Nanobody variants against the histidine kinase FilI

The target is the methanogenesis regulatory histidine kinase FilI from Methanothrix harundinacea.

Target sequence: RDRLLSASAAASYSLLVNYDIDQIIIDVLQLLGEAVEADRAYIFENQTVDGEVLMSQRYEWTKGEVEPQINNPVLQSLPYHPDSSTFYEIISRGRPYVGLVKDLPESERAYLAPQGIVSILIVPIFVEDRLWGFIGFDDCHRERFWSNGEISVLQVAAGSIGGAFIR

Starting nanobody, numbered sequentially along the chain: DVQLVESGGGLVQPGGSLRLSCAASGFTFSRYHMGWFRQAPGKEREFIGTISNSGGNTHYADSEKGRFTISRDNSKNTLYLQMNSLRPEDTAVYYCAASMFWTDMYEYDYWGQGTLVTVSS

Modelled complex:
Amino acid sequence: RDRLLSASAAASYSLLVNYDIDQIIIDVLQLLGEAVEADRAYIFENQTVDGEVLMSQRYEWTKGEVEPQINNPVLQSLPYHPDSSTFYEIISRGRPYVGLVKDLPESERAYLAPQGIVSILIVPIFVEDRLWGFIGFDDCHRERFWSNGEISVLQVAAGSIGGAFIR
Amino acid sequence: DVQLVESGGGLVQPGGSLRLSCAASGFTFSRYHMGWFRQAPGKEREFIGTISNSGGNTHYADSEKGRFTISRDNSKNTLYLQMNSLRPEDTAVYYCAASMFWTDMYEYDYWGQGTLVTVSS
């Protein structure tokens, strides 16, 4: 917990003082990903096309030999499938989404399982009261319990990231 | 109708052991992660631990000292709590609960009515 709190504070400071937002976001993802011992950390941005909300991966950090997904075209303009999944409903209300990939709907497993993800945590990012996107964390090796303490700190970090995008 | 029914509580001497059961019905047990909680008189409800829906993984509260073991049998729709080396401080009403998400961030979806464990000479 103390390591994650320190990482969140450092991330918030970096977001305030730096000009190169793209590199700072990648550094923040590394800092947070290492602190929670994740295999990947990433940010998706939402866009609305003809009334449909789509998500696209914009940033990624990976641990060591974990296969990057930043160039995976499946993760661009990806629909949320709100008729077959509660994912969008949950995060649009400001709530983190937590799951073991084996337990998730097929619409989500279809793009999560090929990435080798076993456990996933998603924390929404709001900008001016709109769901801008989300920050996500993957465990590609273990079924993992995500505690409220970890999630709460990551929610604060997501708010700092949202604030940086306003600038 | 969802039901979680705890059993196996009772009076036990300090140092003794007790095994609690939680019988589940009305939902697909194997899809839910399960937890044990307890509430002593005059105290807030305390998380003991949780077990994943397949039974392959457990997580215990930081305050847990290794005397309690959570298990489940999905073929019998039953959750268990094995309690060893019991102390008077373990006296409480013990509750099982079920959740679709494996986290302690959300309120659990379903709760039992509890079983009383009294540890006393």

All structures and binding outcomes here are computed predictions, not measurements.

Variant 1 is M105E. In the starting design, our first baseline, the binder's CDR3 residue Met105 rests against target Pro96, Asn148 and Ile151. With this mutation, predicted affinity falls sharply. No reliable binding pose emerges, probably because a charged glutamate is costly to bury beside nonpolar proline and isoleucine. Met105 stays.

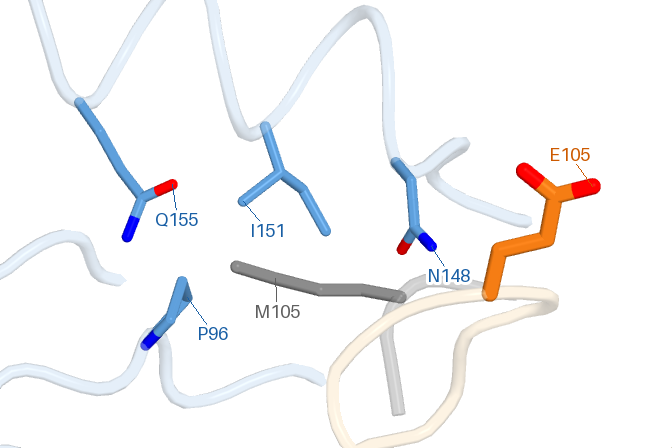
M105E, with the old side chain in gray, the new one in orange, and target Pro96, Asn148, Ile151 and Gln155 in blue. Dashes in these pictures mark polar contacts in a single prediction; the discussion ignores those that don't recur across predictions.

Variant 2 is T50G, in CDR2, where the binder's Thr50 touches target Phe145. The T50G form is predicted to grip the target more tightly. Gly50 makes no lasting contact itself, but binder Phe47 now meets target Phe145, binder Ser52 meets target Glu143, and binder Trp102 reaches target Leu100. Removing the side chain may give these neighbors room to settle. This becomes the baseline.

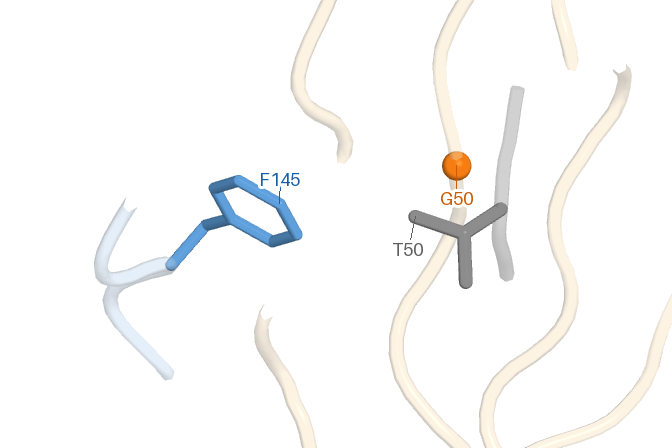
T50G beside target Phe145.

Variant 3 is W102M+D104L, both in CDR3. Binder Trp102 lies against target Leu100, Arg144 and Phe145 and hydrogen-bonds to the backbone of Glu143. Binder Asp104 touches target Phe145 and Ser147 and hydrogen-bonds to the backbone of Asn148. The prediction is that the pair greatly weakens binding, and the nanobody's placement becomes uncertain. Losing a broad ring and two hydrogen-bonding side chains is a plausible cause, though this variant cannot divide the blame. Neither mutation is kept.

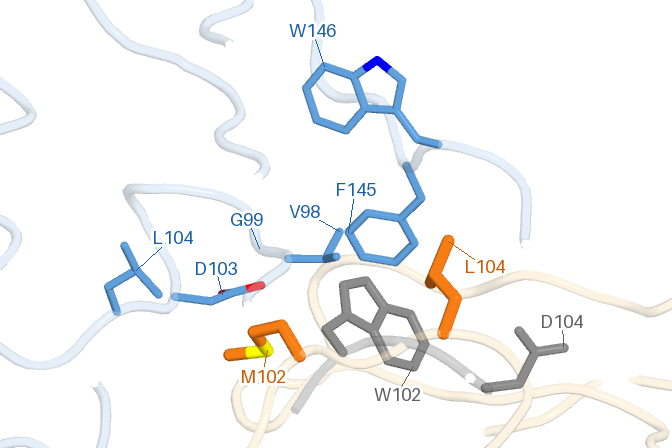
W102M+D104L, with the old binder overlaid on the new pose, near target Val98, Asp103, Phe145 and Trp146.

Variant 4 is H59W+D104S. The binder's His59, in CDR2, touches target Phe145, as does binder Asp104, which also bonds to the target backbone at Asn148. The computed outcome for binding is a steep decline, with no dependable pose. Tryptophan may crowd the site, serine may be too short to preserve the bond, or both. The baseline stands.

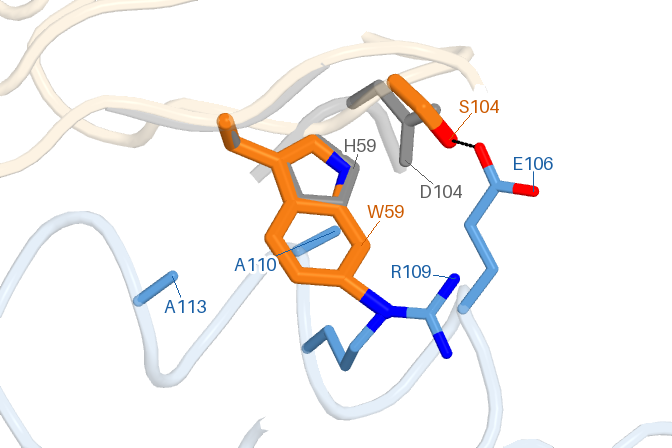
H59W+D104S, with the old binder overlaid on the new pose, near target Glu106, Arg109, Ala110 and Ala113.

Variant 5 is H59F+T103M. Binder His59 sits on target Phe145, while binder Thr103 touches target Val98 and hydrogen-bonds to the backbone of Trp146. Predicted binding heads sharply downward. The modelled complex is too uncertain to read contacts from. Methionine lacks threonine's small size and hydroxyl, and phenylalanine lacks histidine's polar nitrogens, so either could be responsible. Both are dropped.

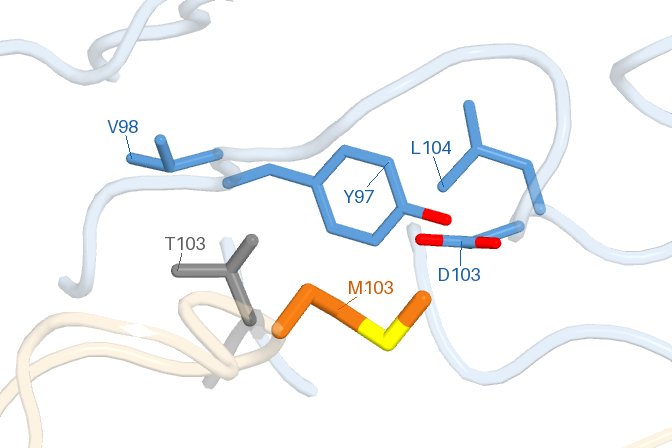
T103M, with the old binder overlaid on the new pose, near target Tyr97, Val98, Asp103 and Leu104.

Variant 6 is N57S+H59Y. These CDR2 residues face the same target loop, with Asn57 against its Glu143 and His59 against its Phe145. When the binder carries both mutations, its predicted affinity rises. Ser57 still touches Glu143 and adds a hydrogen bond to its backbone, and Tyr59 keeps the contact with Phe145, although binder Ser52 stops resting against Glu143. The gain could come from the new bond, from a better pairing of aromatic rings, or from both. The pair joins T50G in the baseline.

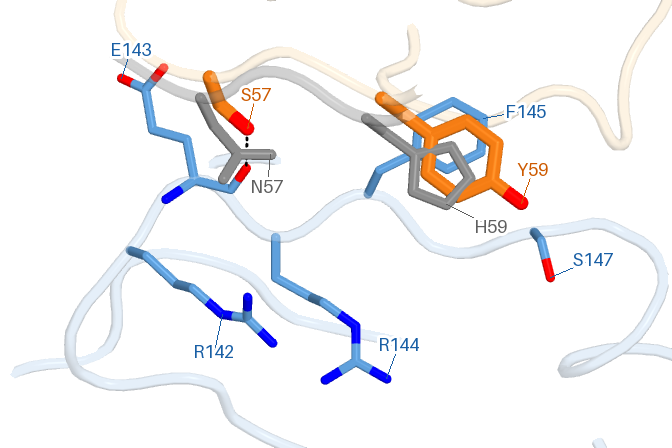
N57S+H59Y with target Arg142, Glu143, Arg144, Phe145 and Ser147.

Variant 7 is W102I. In the current baseline, Trp102 spans target Leu100 and Phe145 and bonds to the Glu143 backbone. The W102I form is expected to hold the target far less tightly, and it finds no convincing pose. Isoleucine is also hydrophobic, so the site seems to need something more, probably the flat indole ring or its hydrogen-bonding NH. Trp102 stays.

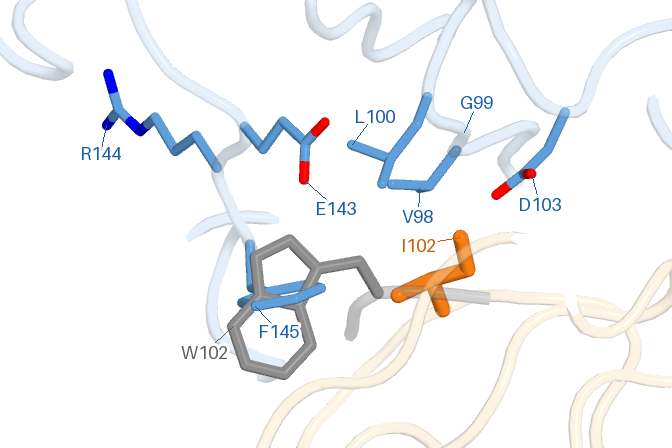
W102I among target Val98, Leu100, Glu143, Arg144 and Phe145.

Variant 8 is M105L, which replaces the binder methionine lying against target Pro96, Asn148 and Ile151. The expectation is that it leaves binding about unchanged. Leu105 touches the same residues, suggesting that a similarly sized nonpolar side chain does the same job. Elsewhere, binder Asp104 gains packing against target Asn148, while target Glu143 loses a hydrogen bond from binder Ser54 and packing from binder Ser57. The baseline keeps methionine.

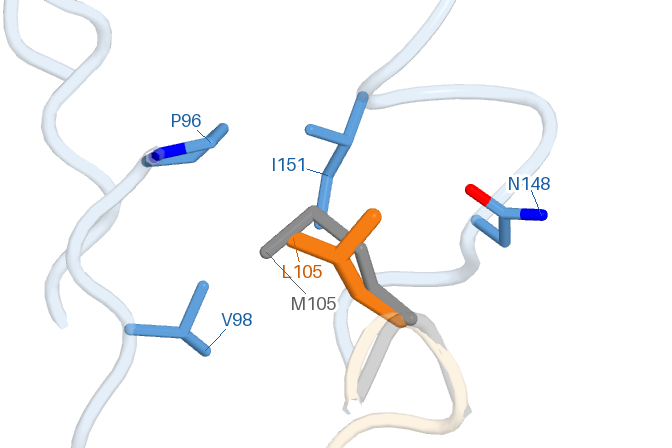
M105L with target Pro96, Val98, Asn148 and Ile151.

Variant 9 is M105F, at the same binder methionine beside target Pro96, Asn148 and Ile151. The result for modelled binding is an improvement. Phe105 retains those partners and reaches Gln155, farther along the target helix. As with leucine, binder Asp104 gains packing on target Asn148 and binder Ser54 loses its bond to target Glu143, so those shifts are unlikely to explain the gain. More likely, the larger ring covers this patch more fully. M105F enters the baseline.

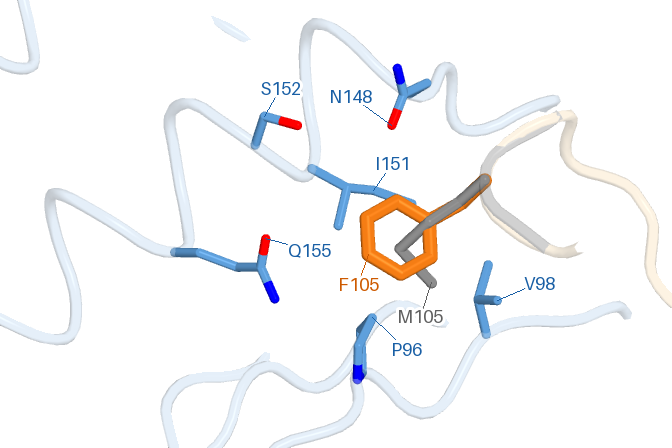
M105F with target Pro96, Val98, Asn148, Ile151, Ser152 and Gln155.

Variant 10 is M100K. The binder's Met100, in CDR3, has no consistent contact with the target. The direction of predicted binding is steeply downward. Lys100 has no consistent contact either, but the interface shifts. Binder Asn53, Thr103 and Phe105 lose contacts with target Lys102, Val98 and Gln155, respectively, while binder Ser54, Phe101 and Trp102 gain them with target Glu143, Val98 and Arg144. Lysine may alter the shape of CDR3, though the contacts do not explain so large a drop. Met100 stays.

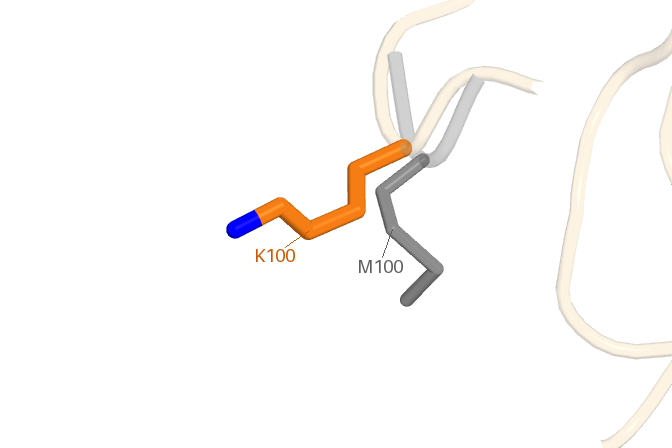
M100K, with no target residue close enough to draw.

Variant 11 is Y59T+W102M. Binder Tyr59 and Trp102 both lean on target Phe145, and the tryptophan also engages target Leu100 and the Glu143 backbone. Should the binder carry this pair, its affinity is predicted to fall a long way. No trustworthy pose remains, perhaps because Phe145 loses aromatic partners from both CDR2 and CDR3, although the separate effects are unknown. The baseline is unchanged.

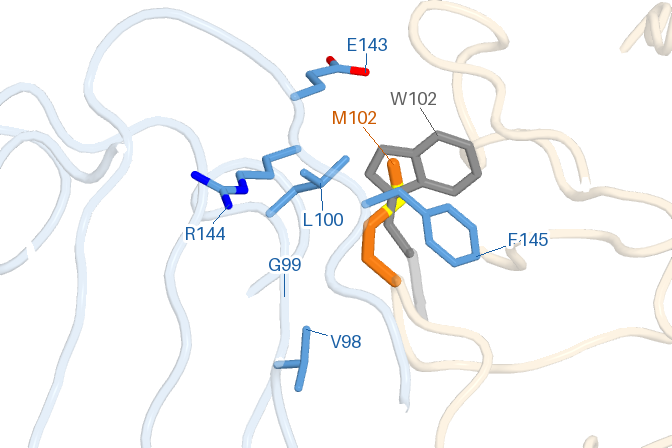
W102M among target Val98, Leu100, Glu143, Arg144 and Phe145.

Variant 12 is D104L alone. Binder Asp104 now touches target Phe145 and Asn148 and hydrogen-bonds to the latter's backbone. The D104L form has a much looser predicted grip and no well-defined pose. Leucine is roughly the shape of aspartate, but its side chain cannot accept a hydrogen bond, which suggests that polar chemistry matters here. Asp104 stays.

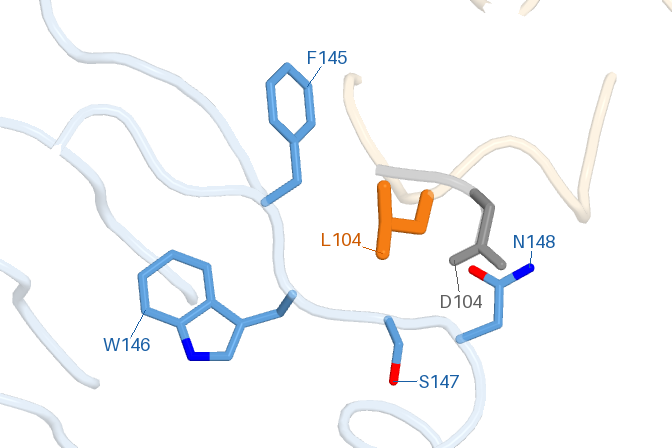
D104L beside target Phe145, Trp146, Ser147 and Asn148.

Variant 13 is W102I again, this time on the baseline containing Phe105. Binder Trp102 still contacts target Leu100, Phe145 and the Glu143 backbone. The prediction is that the mutation severely weakens binding, once more leaving the pose unresolved. The added ring at binder position 105 apparently cannot compensate for the missing indole, and the mutation is set aside.

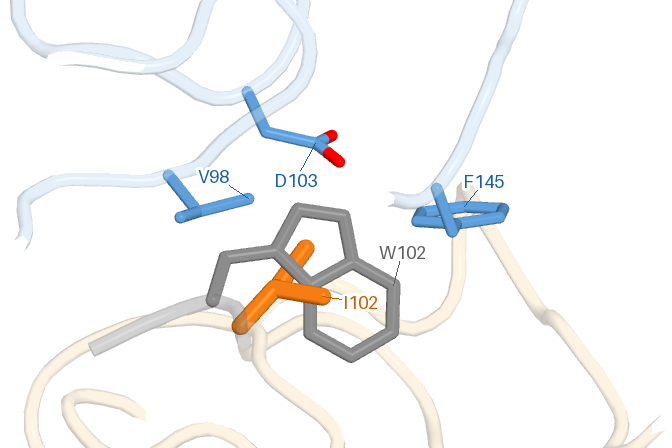
W102I, with the old binder overlaid on the new pose, near target Val98, Asp103 and Phe145.

Variant 14 is M100R, returning to the binder methionine that has no regular target partner. The computed outcome for binding is essentially no change. Arg100 also lacks a partner, while binder Ser54 gains a hydrogen bond to target Lys102, binder Asp62 forms a salt bridge with target Arg1, and binder Phe101 touches target Val98. Since arginine is tolerated, positive charge alone seems not to explain the lysine result. The baseline keeps Met100.

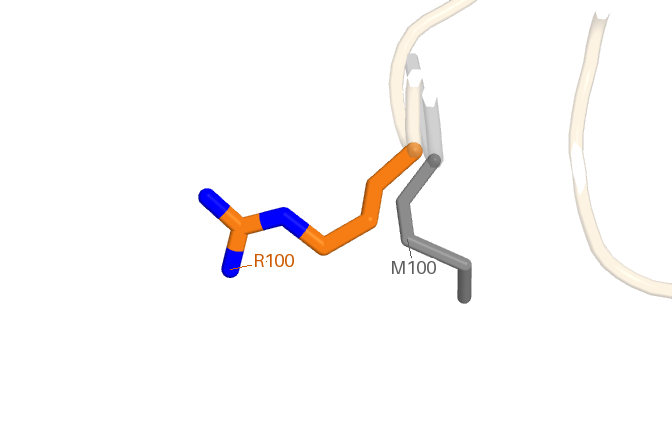
M100R, with no target residue close enough to draw.

The best design overall is variant 9, which carries T50G+N57S+H59Y+M105F. It is predicted to bind far better than the starting nanobody, and its interface is modelled with confidence.

Final sequence: DVQLVESGGGLVQPGGSLRLSCAASGFTFSRYHMGWFRQAPGKEREFIGGISNSGGSTYYADSEKGRFTISRDNSKNTLYLQMNSLRPEDTAVYYCAASMFWTDFYEYDYWGQGTLVTVSS

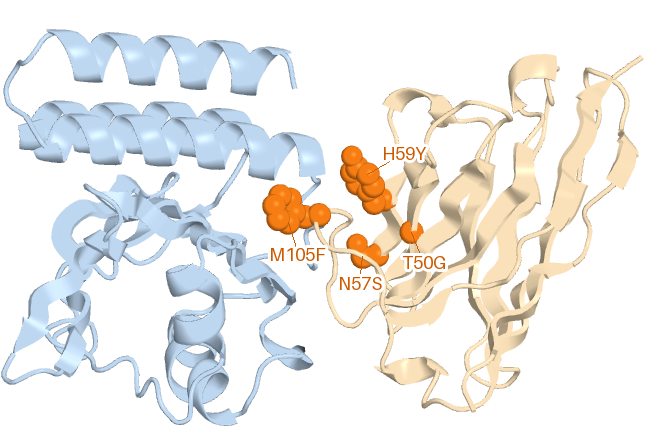
The whole final complex, with the target in pale blue, the binder in pale orange and side chains that differ from the start as orange spheres.

For this target, the predictions favor a binder that surrounds target Phe145 with aromatic rings, here Phe47, Tyr59 and Trp102, with glycine at binder position 50 apparently leaving them room. They also favor hydrogen bonds to the backbone of the target's loops: binder Ser57 and Trp102 to target Glu143, binder Thr103 to target Trp146, binder Asp104 to target Asn148, and binder Tyr106 to target Pro96. Binder His33 and Asn53 add polar contacts with the target's Lys102 and Asp103 patch, though neither is varied here.

At binder position 105, facing target Pro96 and Ile151, the preference is for a large nonpolar side chain: phenylalanine leads, leucine matches methionine, and glutamate fares far worse. The other single changes to avoid are isoleucine for Trp102, leucine for Asp104 and lysine for Met100. The evidence at binder positions 57, 59 and 103 comes only from paired mutations, and it favors serine and tyrosine together at the first two, with threonine retained at the third.